Interviewer: The target is the energy transducer TonB from Burkholderiales.

Target sequence: MASHRFSLALTGSLLATLAFTTAVPAQAQTAQAAAVSSAETPKAYKVDAARHIYRVYADKIFKGKLPPLVHAIVVLEVDLDANGQVRDILMIRVPTHAPDVTATVRKMIQAASPLPAPRRLGGTKFTEVWLVDKSGRFQLDTLTEGQL

Starting minibinder: QDEEEEDEALFERIIVDILQTGEEEADDKQLLSRIAGLSEDDVAELLARAAIFDAANASLSGAERSKKMRKFLRKFYRRKRRRRR

Modelled complex:
């Protein structure tokens, strides 16, 4: 009598558990942020940070040489703790004709946090230039492919 | 080395942006002054000279016009880059 009842109940629970296995790919995506930079200078670290941003936003990179007139140029400074968490983003130059670009760039940097941990530097700051096309694609000045 | 190249590129891009959009941002002279190690008055004079140079090239395609402007600015920047603060 007792053995037949709990066999059926366990079957129902297992089906619910299997439905959650479809979320496994999302877990793999979140593990991507644990990188550590071996850079020994702020200049070298800036390259590692730029490469990280390119990895996070690979589908938004402007490929090839930028057009003669870049739609929006945002100059900013990113402040990081020793673990690569973004502490602050100081906007040094913002394009008043494209305030939506400025807001988007801030959110993109915040969402890319943590950056690779600047272990050899500790907390650090770096300046970057976001060269944003009308399509919404961008290049970072650190990794620019040039301009026509 | 790389820092100088990045400063040079930023200097050129900001000036080209000002000339092409007709919009100078509030902090642009101060930023350009810091990058190039120039006074804000020297930056204002450069912007005026760059505007004259750009107008002289107005018949060129946008790509050629921008290329000539960047070359003009690069020569200027390289003469002044040792004056960085």
């Amino acid at each position: 009598m007792a053995s037949h009842r709990f066999s059926l109940a366990l079957t129902g629970s297992l089906l619910a558990t299997l439905a959650f296995t479809t979320a496994v790919p999302a877990q793999a995506q979140t593990a991507q942020a644990a990188a550590v930079s071996s850079a020994e200078t702020p200049k070298a670290y800036k390259v590692d940070a730029a490469r990280h941003i390119y990895r996070v936003y690979a589908d938004k990179i402007f490929k090839g040489k930028l057009p003669p007139l870049v739609h929006a140029i945002v100059v900013l400074e990113v402040d990081l703790d020793a673990n690569g968490q973004v502490r602050d983003i100081l906007m040094i130059r913002v394009p008043t004709h494209a305030p939506d670009v400025t807001a988007t760039v801030r959110k993109m940097i915040q969402a890319a946090s943590p950056l690779p941990a600047p272990r050899r530097l500790g907390g650090t700051k770096f300046t970057e230039v976001w060269l944003v096309d009308k399509s919404g694609r961008f290049q970072l000045d650190t990794l620019t492919e040039g301009q026509l | 080395q790389d820092e100088e190249e990045e400063d040079e590129a930023l200097f050129e891009r900001i000036i080209v942006d000002i000339l092409q959009t007709g919009e100078e941002e509030a902090d642009d002279k101060q930023l350009l002054s810091r990058i190039a190690g120039l006074s804000e008055d020297d930056v204002a004079e450069l912007l005026a000279r760059a505007a004259i140079f750009d107008a002289a090239n107005a018949s060129l395609s946008g790509a050629e016009r921008s290329k000539k402007m960047r070359k003009f600015l690069r020569k200027f920047y390289r003469r002044k880059r040792r004056r960085r603060r």

None of these binders has been made or tested, so every structure and binding effect is a prediction.

The first mutant is S66->A, in the binder's fourth helix. What happens?

Designer: Predicted binding is stronger. Serine lies against target P68 and hydrogen-bonds to its backbone. Alanine keeps only the nonpolar contact, but binder R70 now touches P68 and bonds to that backbone, which may make the serine hydroxyl dispensable. This becomes the running best.

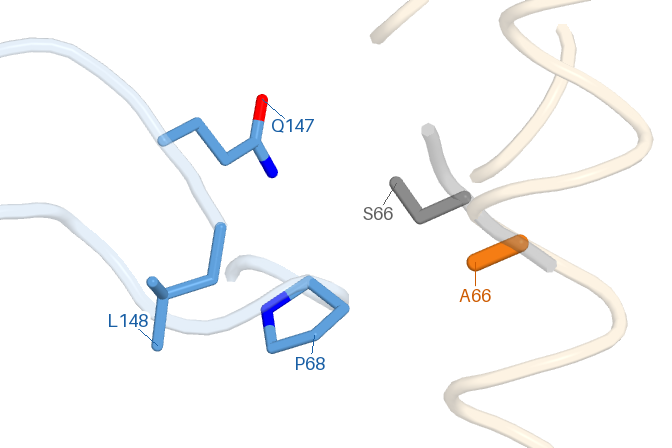
S66->A near target P68, Q147 and L148, with the old side chain gray, the new one orange and target residues blue. Only one of the repeated predictions is pictured each time, with dashes for its possible hydrogen bonds; a bond that most other predictions lack is treated as absent in the text.

Interviewer: What about E6->Y/L31->R/A66->F?

Designer: It is far inferior by the score, with no reliable bound structure. Before the change, E6 in the first helix pairs with target K46, L31 in the second rests against target I92 and R93, and A66 meets target P68. Lost charge pairing, repulsion from R93 or crowding could each contribute.

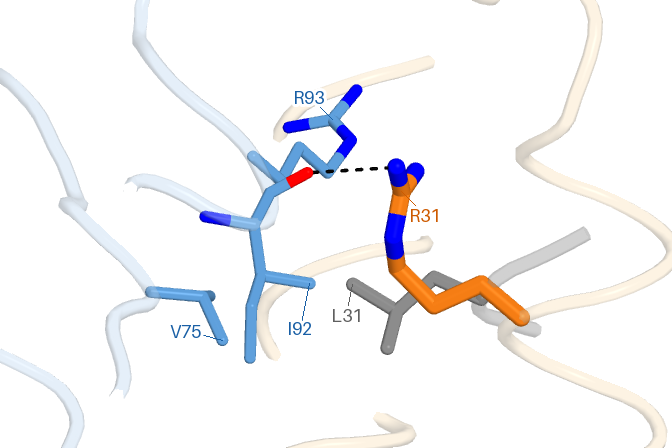
L31->R with target V75, I92 and R93.

Interviewer: And A63->I, in the fourth helix?

Designer: The modelled interaction gets weaker. Both side chains touch target P68, but binder R70 stops leaning on that proline, and binder E23 loses a hydrogen bond to target T96. The branched isoleucine may nudge the binder out of position.

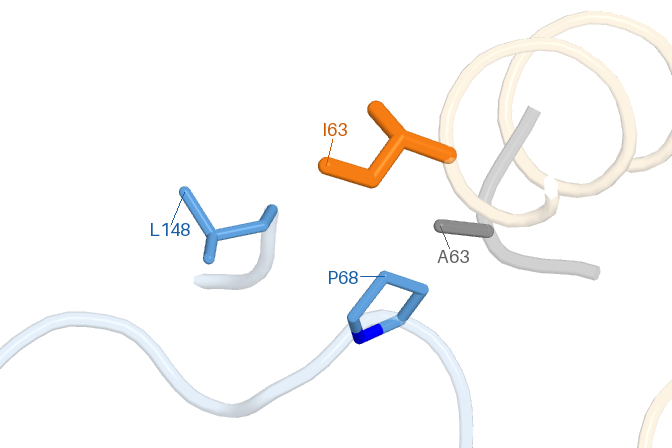
A63->I near target P68 and L148, with the old binder laid onto the new pose.

Interviewer: How does A63->Q compare with the running best?

Designer: Predicted binding is about the same. Glutamine moves from target P68 to L69, touching it and hydrogen-bonding to its backbone, while binder R70 loses its hold on P68. The changes may cancel, and alanine stays.

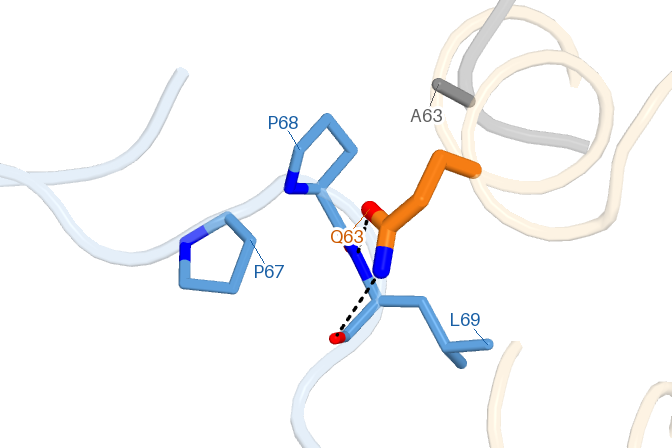
A63->Q with target P67, P68 and L69.

Interviewer: What does D17->H/E24->R/A63->Q do?

Designer: It is predicted to improve binding. In the first helix, D17 touches target I73 and forms a salt bridge with target R93. Histidine gives up the bridge but lies against target A72 and I73 and hydrogen-bonds to the backbone of V70. Loop position 24 makes no lasting contact either way, and Q63 touches target P68, as alanine does. A ring plausibly suits this nonpolar strand, but the histidine is never tried alone. All three replacements carry forward.

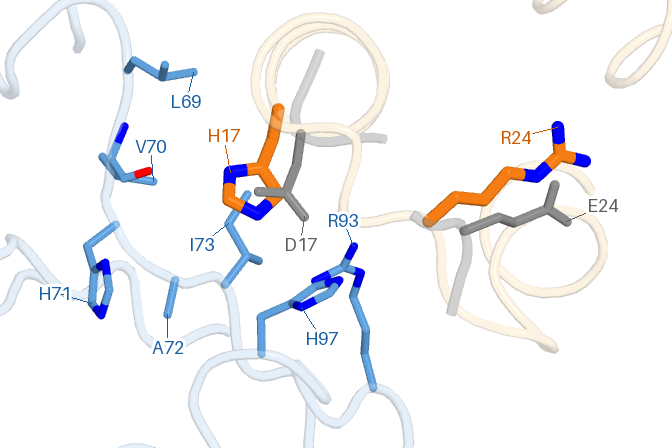
D17->H/E24->R with target residues including V70, A72, I73 and R93.

Interviewer: Next is G62->D, in the fourth helix.

Designer: The modelled interaction gets stronger. Glycine only grazes target P68, whereas aspartate rests against both P68 and L69. Binder E23 also gains a hydrogen bond to target H97, though binder H17 loses its own to V70. With no salt bridge from D62, the benefit probably comes from covering more of the target loop. This is the new running best.

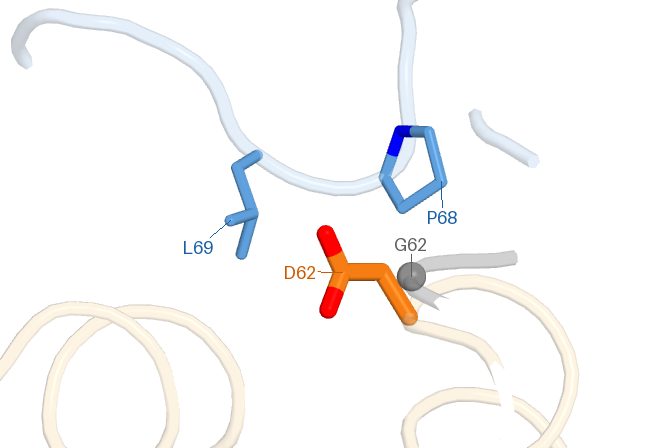
G62->D beside target P68 and L69.

Interviewer: And E23->D, in the loop after the first helix?

Designer: Predicted binding is much weaker. Glutamate touches and hydrogen-bonds to target H97, while its backbone bonds to target R93. Aspartate loses the H97 bond but adds a salt bridge to R93, contact with P95 and hydrogen bonds to T96. Binder E25 and Q20 lose touch with target P95 and L69, respectively. These exchanges don't readily explain so large a drop.

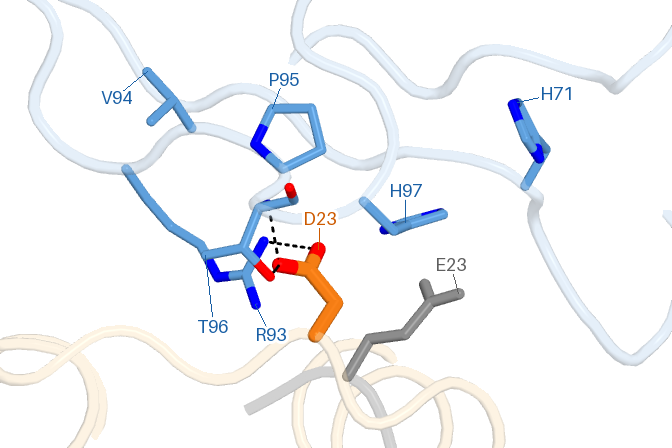
E23->D with target residues including R93, P95, T96 and H97.

Interviewer: What comes of E6->D/L10->M/E23->P?

Designer: It is predicted to impair binding severely, and the complex cannot be modelled with confidence. In the running best, E6 brushes target K43, L10 sits against target V129, and E23 bonds to target R93 and H97. Proline would stiffen the loop and remove its bond to H97, but this mutant cannot separate the three effects.

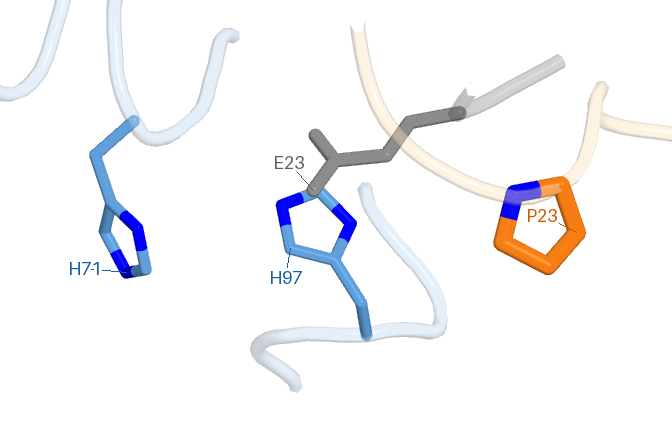
E23->P near target H71 and H97.

Interviewer: How does the loop replacement E25->N fare?

Designer: The modelled interaction gets much weaker. Glutamate stretches along target R93, V94, P95 and T96, hydrogen-bonding to both the backbone and side chain of T96. Asparagine makes only a hydrogen bond to the V94 backbone. Being shorter and neutral, it seems a poorer match for this stretch.

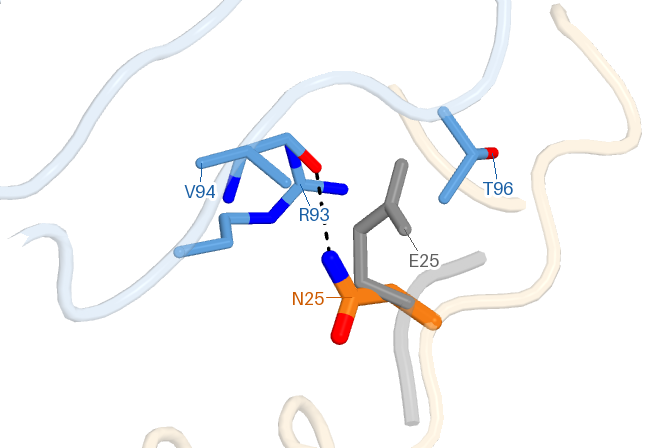
E25->N near target R93, V94 and T96, with the old binder laid onto the new pose.

Interviewer: And L10->M alone, in the first helix?

Designer: That is far inferior by the score. Methionine still meets target V129, but binder H17, T21 and D62 lose contact with target V70, L69 and P68, respectively. Leucine's branched shape may seat the helix better. This replacement could also account for much of the drop with E6->D/L10->M/E23->P.

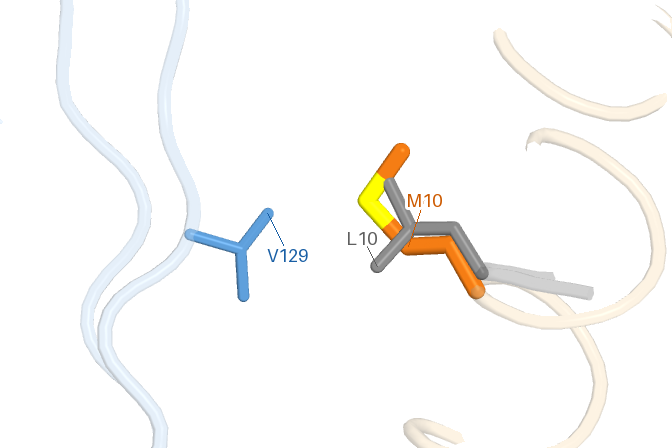
L10->M against target V129.

Interviewer: What about R81->K, near the end of the fourth helix?

Designer: Predicted binding is essentially unchanged. Neither side chain engages the target, and the positive charge is preserved. Binder T21 loses contact with target L69 at no evident cost. Arginine stays.

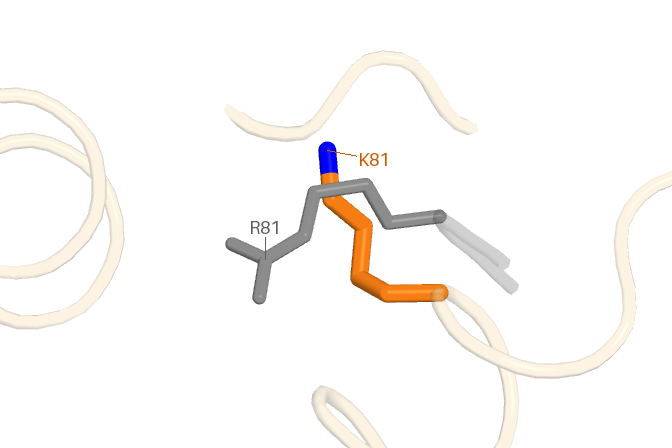
R81->K, with no target residue close enough to be drawn.

Interviewer: What is the result of Q20->V/E25->H/A66->K?

Designer: Predicted binding is far weaker, and no dependable arrangement emerges. Beforehand, Q20 in the first helix touches target L69, E25 runs along target R93 to T96, and A66 skims target L148. Losing E25 is a plausible cause, given the asparagine result, but the other replacements may matter too.

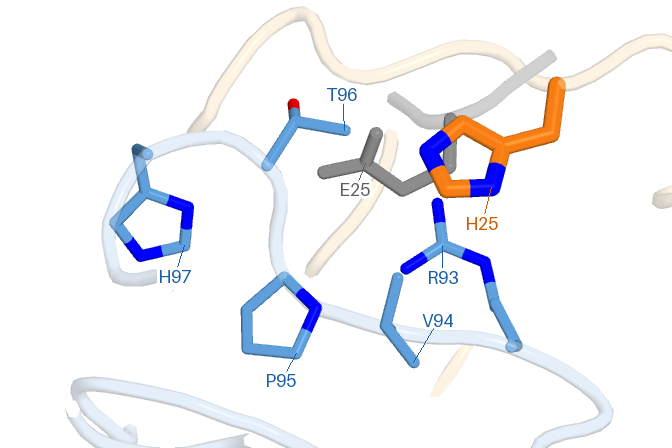
E25->H with target R93, V94, P95, T96 and H97.

Interviewer: And E23->D/F76->E?

Designer: This mutant is superior by the score and becomes the running best. Aspartate keeps the backbone bond to target R93 and the contact with H97, and trades the H97 hydrogen bond for a salt bridge to R93. Position 76, in the fourth helix, stays clear of the target with either side chain. Since E23->D alone is predicted to impair binding sharply, F76->E makes the difference in this pairing, perhaps through the binder's fold or charge. The contacts don't show how.

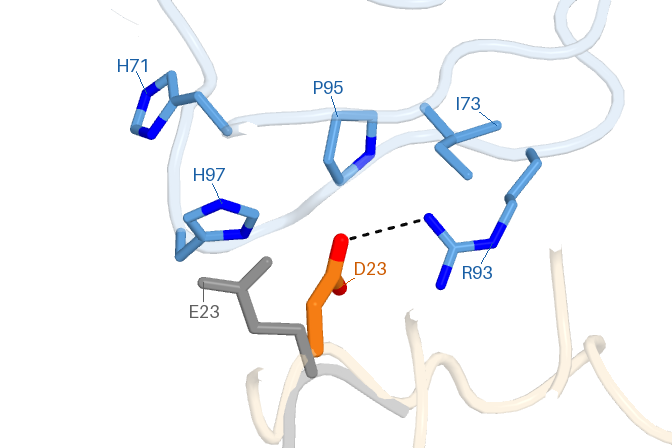
E23->D with target residues including R93, P95 and H97.

Interviewer: What does R13->L do in the first helix?

Designer: It is predicted to impair binding. Arginine lies against target L131 and Q147, forms a salt bridge with D141 and hydrogen-bonds to Q147. Leucine still touches L131 and Q147 and adds target V70 and I73, but can make neither polar link. Here the extra nonpolar contact apparently doesn't make up for them.

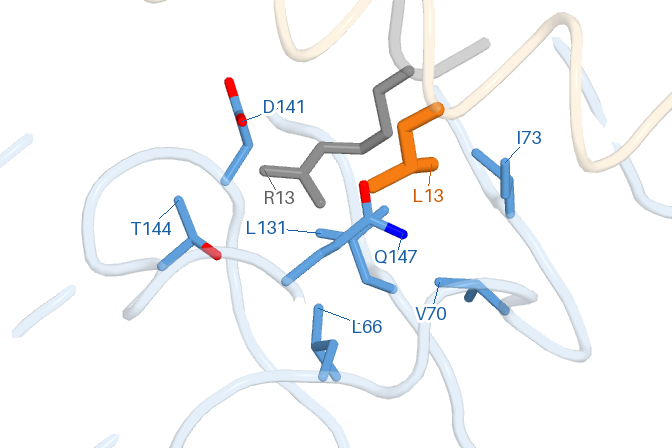
R13->L with target residues including V70, I73, L131, D141 and Q147.

Interviewer: How about E25->N on this running best?

Designer: Predicted binding is weaker again, though less drastically. Asparagine touches target R93 and bonds to the V94 backbone, but gives up P95 and T96. Binder D23 picks up contact with P95 and a bond to the T96 backbone, which may soften the loss.

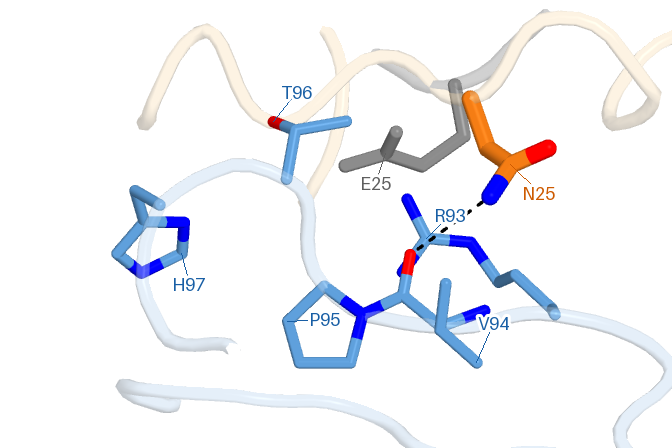
E25->N with target R93, V94, P95, T96 and H97.

Interviewer: And the combination R13->L/E25->N/A48->R?

Designer: The modelled interaction stays about level, so nothing carries forward. L13 and N25 make the same contacts as they do separately, without the links to target D141 and T96. Position 48, in the third helix, is away from the interface before and after. The contacts don't explain why two unfavorable replacements cost so little here. R48 may compensate indirectly, or the effects may simply not add up.

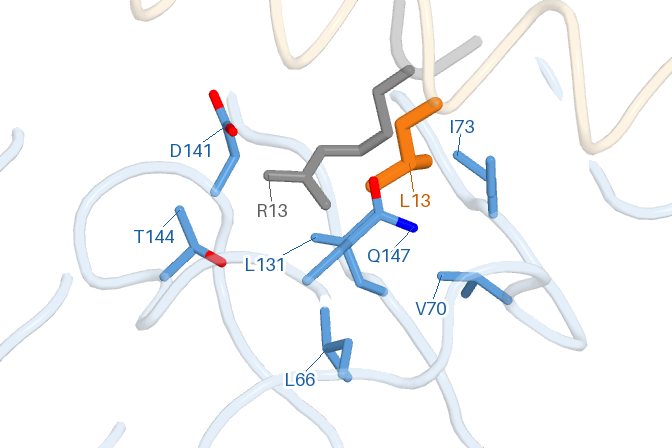
R13->L with target residues including I73, L131, D141 and Q147.

Interviewer: What happens with I14->W/V16->T, both in the first helix?

Designer: The modelled interaction gets far weaker. Isoleucine only brushes target I73, while tryptophan presses against target V75 and R93, and binder L31 loses its contact with V75. Threonine just reaches target L69, where valine makes no lasting contact. The large ring may displace L31, although threonine could share the blame.

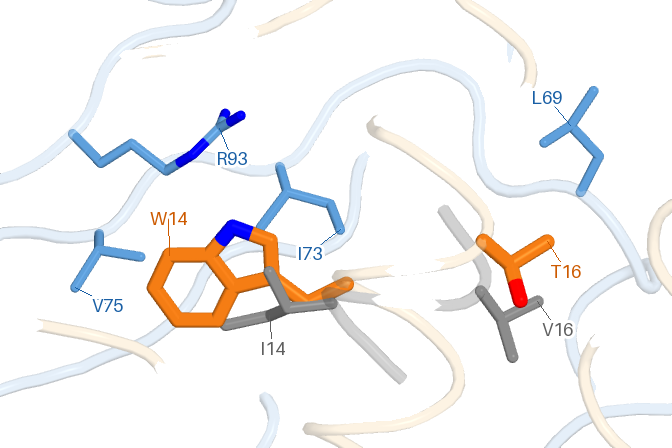
I14->W/V16->T with target L69, I73, V75 and R93.

Interviewer: And I14->W/L19->A/R79->A?

Designer: It is predicted to impair binding greatly, leaving the binder's placement uncertain. I14 starts at the edge of target I73, while L19 in the first helix and R79 in the fourth have no persistent target partner. Tryptophan is common to both these mutants, which suggests crowding, but the alanines might also unsettle the fold.

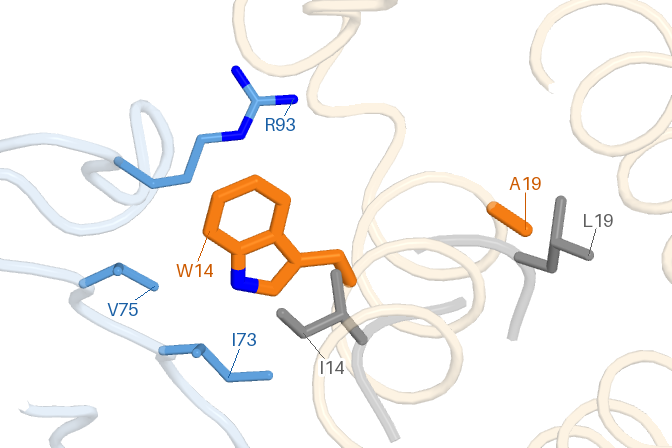
I14->W/L19->A near target I73, V75 and R93.

Interviewer: What about K67->R, in the fourth helix?

Designer: Predicted binding hardly moves. One positive side chain replaces another, and neither holds on to the target. Lysine stays.

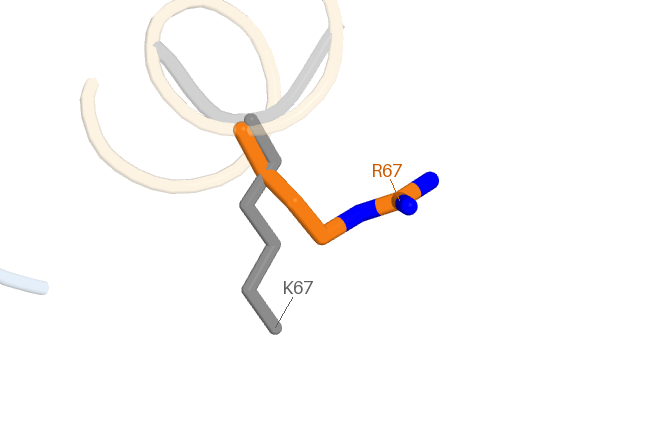
K67->R, with no target residue near enough to be drawn.

Interviewer: Which design is best overall?

Designer: The one carrying D17->H/E23->D/E24->R/G62->D/A63->Q/S66->A/F76->E. Its predicted binding is far stronger than the starting design's, and its interface is modelled with confidence.

Final sequence: QDEEEEDEALFERIIVHILQTGDREADDKQLLSRIAGLSEDDVAELLARAAIFDAANASLSDQERAKKMRKFLRKEYRRKRRRRR

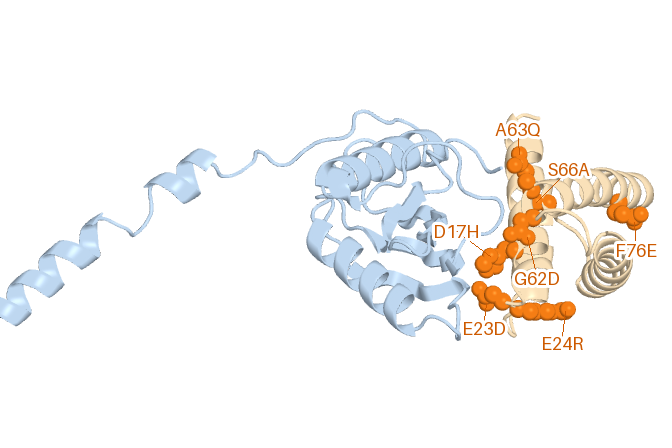
The whole final complex, with the target pale blue, the binder pale orange and side chains that differ from the start as orange spheres.

Interviewer: What does this target want from a binder?

Designer: Along the first helix, the predictions favor leucine at 10 against target V129, and arginine at 13 to reach target D141 and Q147. Histidine at 17 covers target V70, A72 and I73, though its own contribution isn't isolated. Binder E6 pairs with target K43.

Around target R93 to H97, they favor acidic side chains. Glutamate at 25 has the length to follow the target loop and bond to T96, while binder D23 and D28 pair with R93, and L31 rests on V75 and R93. Aspartate at 23 is favored only together with F76->E.

In the fourth helix, they favor aspartate over glycine at 62, against target P68 and L69, alanine over serine at 66, and alanine or glutamine at 63.

They argue against methionine at 10, isoleucine at 63, leucine at 13 or asparagine at 25 as lone replacements, and probably tryptophan at 14. Added contact alone is a poor guide, since several mutants gain it at the replaced position while predicted binding gets weaker.